# Minibinder designs against Mycoplasmopsis felis FMN-dependent NADH-azoreductase

Target sequence: MKKVLILEGNLVKDPNISYTHATLNVLDEYLLNSKEYEVQRYDLNTTHSETYLTKNNIPNYWNEIDADFWINKLKETDLLILSSSMVNFASPVVVKNFIDSICVADKTFSYKYSKKGDAIGLLTNLSVILITSQGAPEGWYQWGNHKEWLKGTFNFLGAKSIKTLSIDGTKVKPISDIKPIQYAQDIKEKLIELIK

Starting binder: SDLDVEKYLERIDNAKTLEEAKKVFAEFVKELIQNPDIKFTEEQQEVVDKYFKSALDVAKHSEDLEKVQKYIAAFFNLVEDSIQ

Predicted complex (target, then binder):
Amino acid sequence: MKKVLILEGNLVKDPNISYTHATLNVLDEYLLNSKEYEVQRYDLNTTHSETYLTKNNIPNYWNEIDADFWINKLKETDLLILSSSMVNFASPVVVKNFIDSICVADKTFSYKYSKKGDAIGLLTNLSVILITSQGAPEGWYQWGNHKEWLKGTFNFLGAKSIKTLSIDGTKVKPISDIKPIQYAQDIKEKLIELIK
Amino acid sequence: SDLDVEKYLERIDNAKTLEEAKKVFAEFVKELIQNPDIKFTEEQQEVVDKYFKSALDVAKHSEDLEKVQKYIAAFFNLVEDSIQ
């Protein structure tokens, strides 16, 4: 049975308001109903919101956030579905914190045996689907590309494949005229194709 | 039984196709497992297995020759470091 890990990086959990959350719910429902997947779902706002990497906790951060649990979970996962709703031109802080917690030398990447100062990623069995959203249309803010930052990060970590579904323009027509639950249902076949 | 890792590093760097890179990888692994003089500590074996798994995953699933070469070379370098 294929192991799927859903990590909610979006802040808003009301599917009547959040396009991202409504989309995750459609994916989750499909995965559960197919009975071909073992699905675990966590909210990063619960798991990665109490401690952060700062000057004063560098020696203890990875223990405090239980980095080994999450790294081991990723190594046992076939498919990661990670959501990120843009906040101030970047991923939510809990998404950045998750990345900080799992990017650990010799556990998820290594420079040690790459002789040209280049790294290899060690999550080479992991397929990734990024569900991203932003209020503005795609490309509206050239510096604000949390999707590319996440893609680059998982590519660095050695992901086998990285697919994205981007909901760009949630504050403008035509998307703003469509209720989030209806929008998520309208794209259901596209979501299923990402999983295939 | 003298595994010439530098020879394999040259061959992987000079591979021009994915098929060639995979062949070099397979030949190295065959020579490695057939060499009775090469022994790893438990700690070394754990690291060797991890890098082997990563190189194998990339070789099976990537169509990017440079990426495949990089992961295979990293595995070769790990083995060299572990036997010296």

All structures and effects on binding are computed predictions, without experimental confirmation.

## 1. Tyr71Ile

The starting binder is the reference until an edit improves on it. Its Tyr71, on helix 4, lies against target Ile120, Gly121 and Thr124 and hydrogen-bonds to the Gly121 backbone. After Tyr71Ile, the binder is predicted to hold the target far more loosely than the reference does. No reliable complex emerges, probably because isoleucine lacks the ring's reach and cannot make its hydrogen bond.

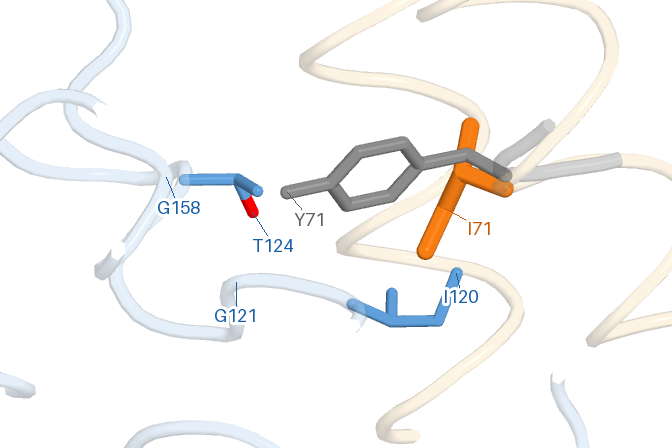
Tyr71Ile beside target Ile120, Gly121 and Thr124, with the old side chain gray, the new one orange and target residues blue. Here and below, any dashes link polar atoms that lie close in one sampled model; some don't hold up in repeat predictions, and the text doesn't count them.

## 2. Asp57Asn

Binder Asp57, on helix 3, touches and hydrogen-bonds to target Thr124. For the Asp57Asn variant, we'd expect weaker binding than the reference's. Asparagine keeps both interactions, so the contacts leave the drop unexplained, although the lost charge may matter.

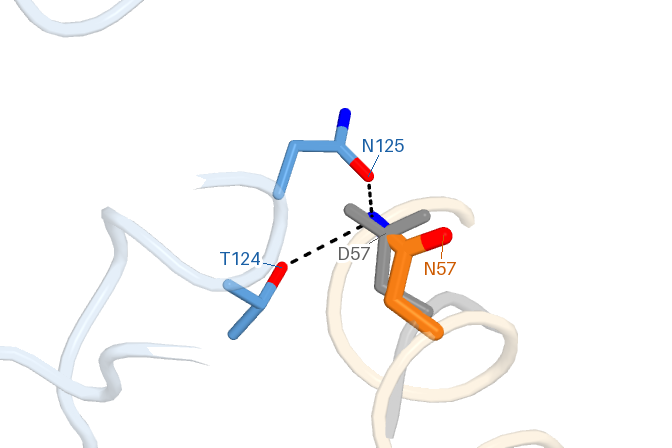
Asp57Asn with target Thr124 and Asn125.

## 3. Tyr71Leu

This design edits binder Tyr71, which covers target Ile120, Gly121 and Thr124. Owing to Tyr71Leu, the modelled complex weakens sharply. Its arrangement is uncertain, as with isoleucine, suggesting that hydrophobicity alone cannot replace a large ring bearing a hydrogen-bond donor.

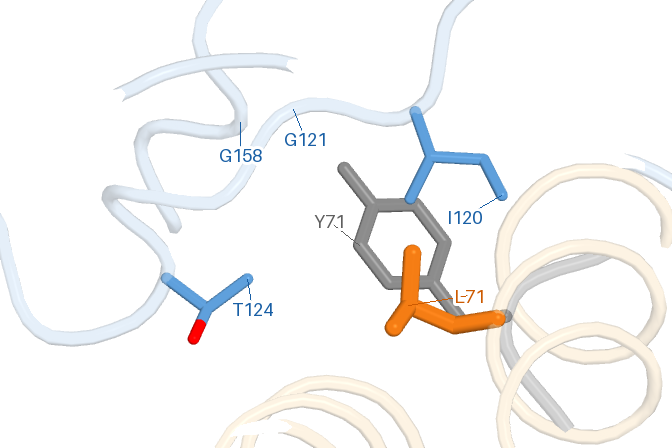
Tyr71Leu with target Ile120, Gly121 and Thr124.

## 4. Asn77Gly

Binder Asn77, on helix 4, rests against target Tyr113 and hydrogen-bonds to its backbone. Asn77Gly seems to hurt predicted binding. Glycine only grazes Tyr113 and loses the hydrogen bond, and its flexibility may also loosen the helix.

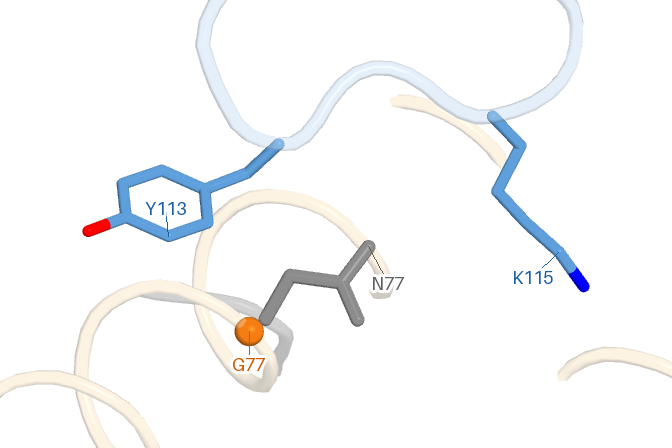
Asn77Gly with target Tyr113 and Lys115.

## 5. Tyr51Asp

Binder Tyr51, on helix 3, hydrogen-bonds to target Ser110 and leans on Tyr113 and Ile120. Carrying Tyr51Asp, the binder forms a predicted interaction far weaker than the reference's. It cannot be placed reliably on the target. Aspartate is probably too short to reach Ser110 and too polar for the hydrophobic surface.

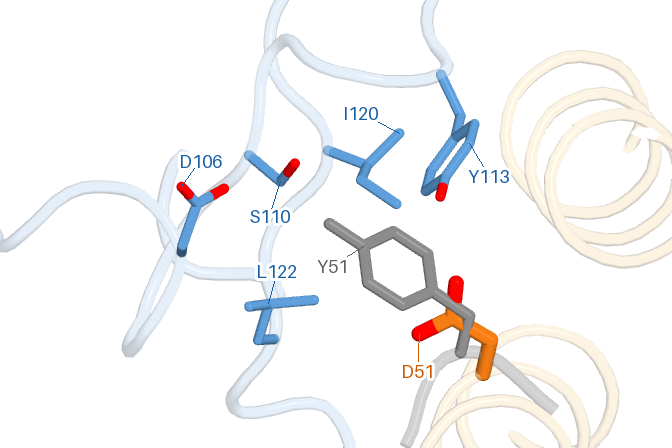
Tyr51Asp with target Ser110, Tyr113 and Ile120.

## 6. Leu78Phe

Binder Leu78, on helix 4, contacts target Tyr113. After Leu78Phe, the binder is expected to hold on more loosely than the reference. Phenylalanine still meets Tyr113, so the contacts give no clear cause; a rigid ring may fit the space less well.

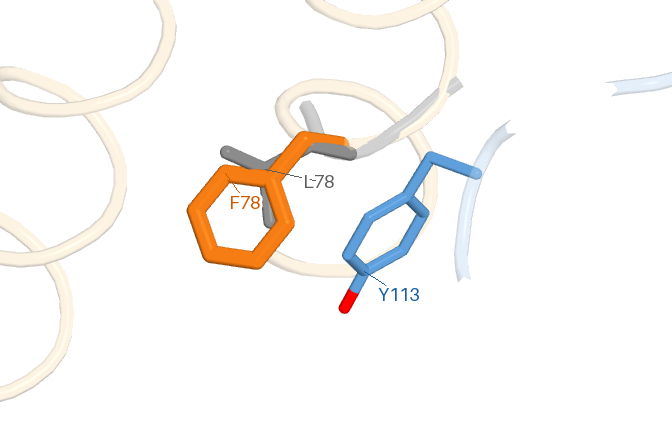
Leu78Phe with target Tyr113.

## 7. Tyr51Arg

Binder Tyr51 spans target Ser110, Tyr113 and Ile120. For the Tyr51Arg variant, we'd expect weaker binding than the reference's. Arginine keeps the Ser110 hydrogen bond and the Ile120 contact but trades Tyr113 for Leu122, while binder Lys50 loses its hydrogen bond to the target Asp106 backbone. Length seems to preserve what aspartate cannot, without replacing the ring.

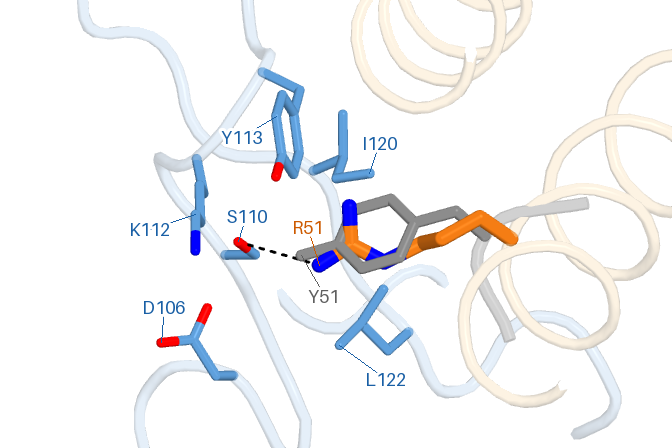
Tyr51Arg with target Asp106, Ser110, Tyr113, Ile120 and Leu122.

## 8. Asn77Asp

The amide of binder Asn77 hydrogen-bonds to the target Tyr113 backbone. Owing to Asn77Asp, the predicted complex weakens. Aspartate still touches Tyr113 but, like glycine, loses the bond, which suggests that asparagine serves as a donor here.

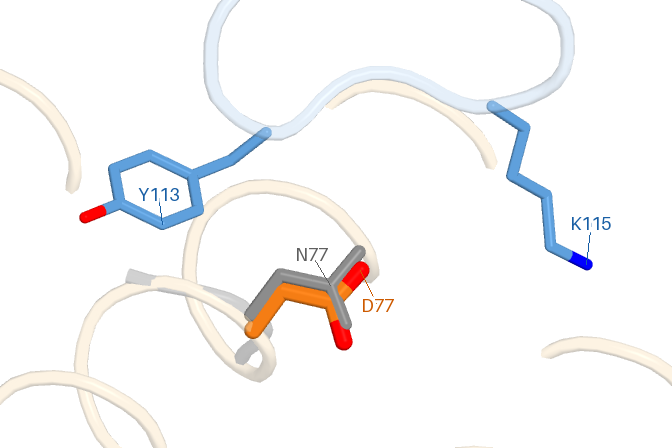
Asn77Asp with target Tyr113 and Lys115.

## 9. Leu78Arg

Binder Leu78 offers a nonpolar surface to target Tyr113. Leu78Arg seems to hurt predicted binding severely. No dependable binding arrangement is found, plausibly because a bulky, charged group is hard to accommodate in this spot.

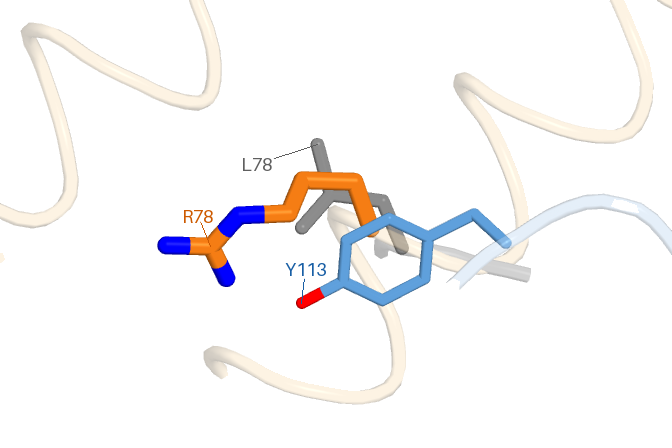
Leu78Arg with target Tyr113.

## 10. Tyr71Trp

Binder Tyr71 combines ring contacts with a hydrogen bond to the target Gly121 backbone. Carrying Tyr71Trp, the binder forms a modelled interaction weaker than the reference's, though the drop is smaller than with isoleucine or leucine.

Tryptophan keeps that bond and touches target Ile120, Leu122 and Thr124. Binder Ser54 gains a hydrogen bond to Thr124, but binder Lys50, Tyr51 and Asp57 lose theirs to target Asp106, Ser110 and Thr124, respectively. The larger ring may nudge helix 3 out of position.

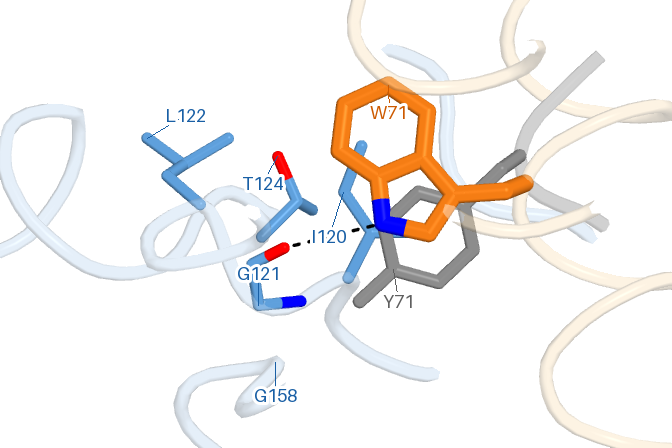
Tyr71Trp with target Ile120, Gly121, Leu122 and Thr124.

## 11. Ala74Leu

Binder Ala74, on helix 4, sits against target Tyr113 and Ile120. After Ala74Leu, the predicted hold on the target is far looser than the reference's. The variant has no trustworthy placement, likely because leucine crowds a gap suited to a methyl group.

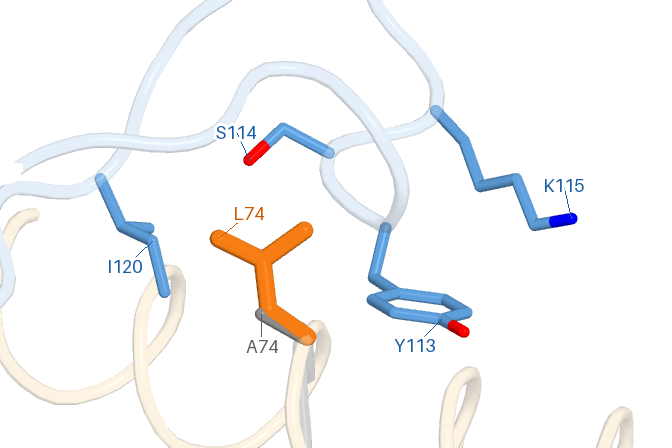
Ala74Leu laid onto the reference's pose, with target Tyr113 and Ile120.

## 12. Lys53Gly

Binder Lys53, on helix 3, only brushes target Thr124 and Asn125. For the Lys53Gly variant, we'd expect weaker binding than the reference's. Glycine stays marginally in touch with Thr124. So little contact is lost that a less stable helix is a plausible cause.

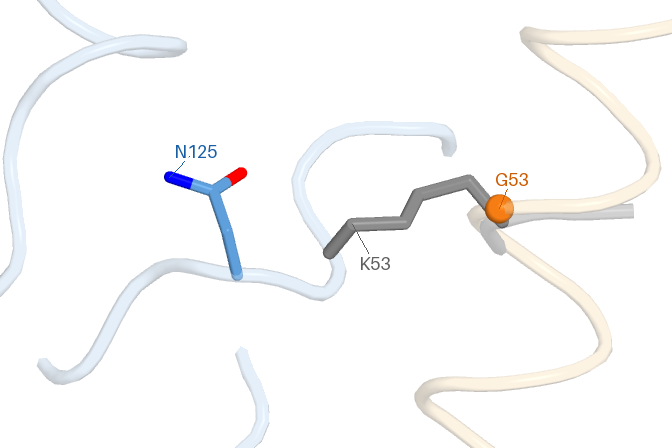
Lys53Gly with target Asn125.

## 13. Lys50Gln, Asp57His and Leu78Phe

Binder Lys50 hydrogen-bonds to the target Asp106 backbone, Asp57 bonds to target Thr124, and Leu78 touches target Tyr113. Owing to Lys50Gln, Asp57His and Leu78Phe together, the computed complex weakens greatly, and its geometry is unreliable. Leu78Phe is less damaging alone, so the other edits probably contribute, but their shares cannot be separated.

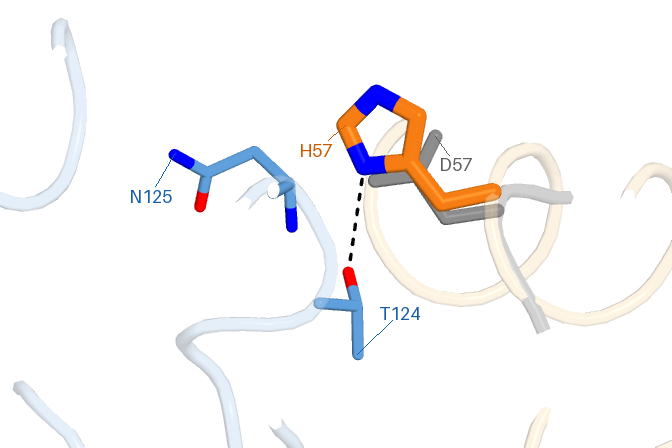
Asp57His with target Thr124 and Asn125.

## 14. Leu78Met

Binder Leu78 presents a branched side chain to target Tyr113. Leu78Met seems to help predicted binding, and this design becomes the reference, displacing the starting binder. The contact partner is unchanged, so the reason is uncertain. Slim, flexible and uncharged, methionine may settle against the ring better than leucine, phenylalanine or arginine.

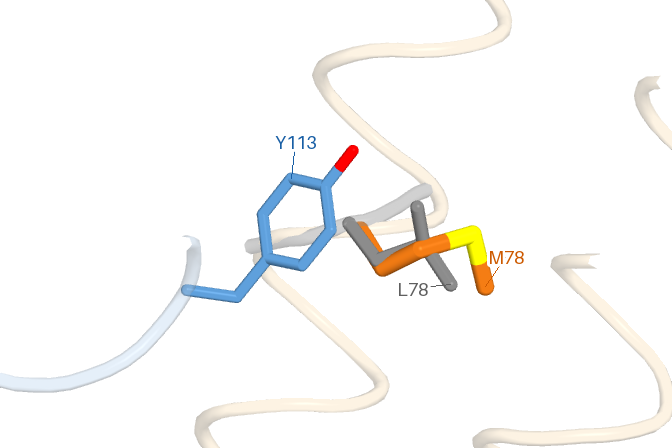
Leu78Met with target Tyr113.

## 15. Glu27Asp, Ser54Ala and Lys67Arg

Binder Glu27, on helix 2, has no lasting target contact. Binder Ser54, on helix 3, skims target Leu122 and Thr124, and Lys67, on helix 4, skims target Ala159. Carrying Glu27Asp, Ser54Ala and Lys67Arg, the binder forms a predicted interaction stronger than the reference's. All three edits join Met78 in the new reference.

Arg67 hydrogen-bonds to both the backbone and side chain of target Asn155, as suits a guanidinium group with several donors. Ala54 lightly touches target Gly121, Leu122 and Thr124, Asp27 still makes no steady contact, and binder Tyr51 now also presses against target Ser110. The arginine bonds are a plausible source of the gain, but no variant isolates any of these edits.

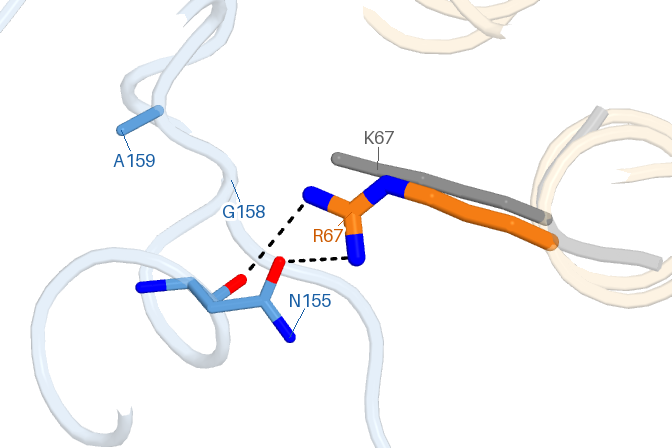
Lys67Arg with target Asn155, Gly158 and Ala159.

## 16. Val47Asp

Binder Val47, on helix 3, makes no consistent target contact. After Val47Asp, the binder is predicted to hold on more tightly than the reference, and the edit is kept.

Asp47 forms a salt bridge with target Lys112, and both touches and hydrogen-bonds to Tyr113. Target Lys115 gains a contact with binder Asn77 and a salt bridge with binder Asp81. The new charge pairs apparently outweigh the losses: binder Lys70 gives up its salt bridge to target Asp118, and binder Lys50 and Tyr71 come away from target Leu122 and Thr124, respectively.

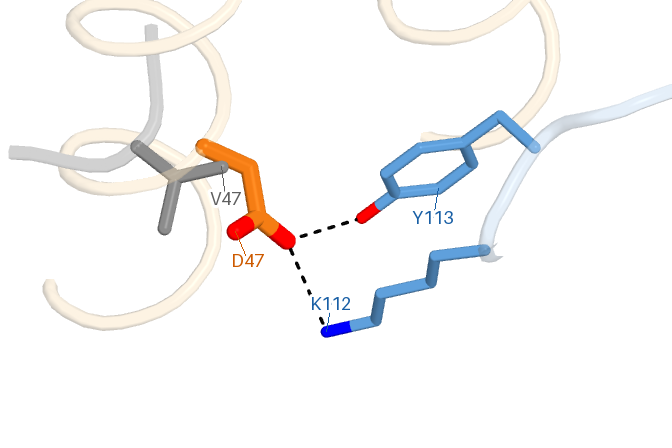
Val47Asp with target Lys112 and Tyr113.

## What the predictions favor

Design 16 is the best overall, combining Glu27Asp, Val47Asp, Ser54Ala, Lys67Arg and Leu78Met. Its interface is modelled with confidence, and its predicted binding is far stronger than the starting binder's.

Final binder: SDLDVEKYLERIDNAKTLEEAKKVFADFVKELIQNPDIKFTEEQQEDVDKYFKAALDVAKHSEDLERVQKYIAAFFNMVEDSIQ

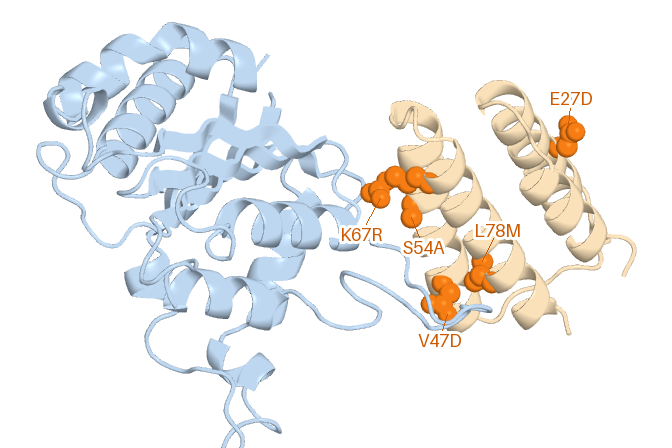
The final complex, with the target pale blue, the binder pale orange and side chains that differ from the start as orange spheres.

The predictions favor a binder whose helices 3 and 4 fit closely over the target loops around Tyr113 and Ile120. At the center, they favor tyrosines at binder positions 51 and 71, supplying ring contacts and hydrogen bonds to target Ser110 and Gly121. Position 74 suits a small alanine and position 78 a flexible, nonpolar methionine.

Around that center, they favor binder Asp47 facing target Lys112, Asp57 at target Thr124, and Asn77 beside target Tyr113 and Lys115. Binder Arg67 at target Asn155 and Asp81 at target Lys115 also feature, though neither is tested alone.

They disfavor aliphatic or oversized replacements at binder position 71, charged residues at 51, extra bulk at 74, phenylalanine or arginine at 78, and glycine at the helical positions 53 and 77.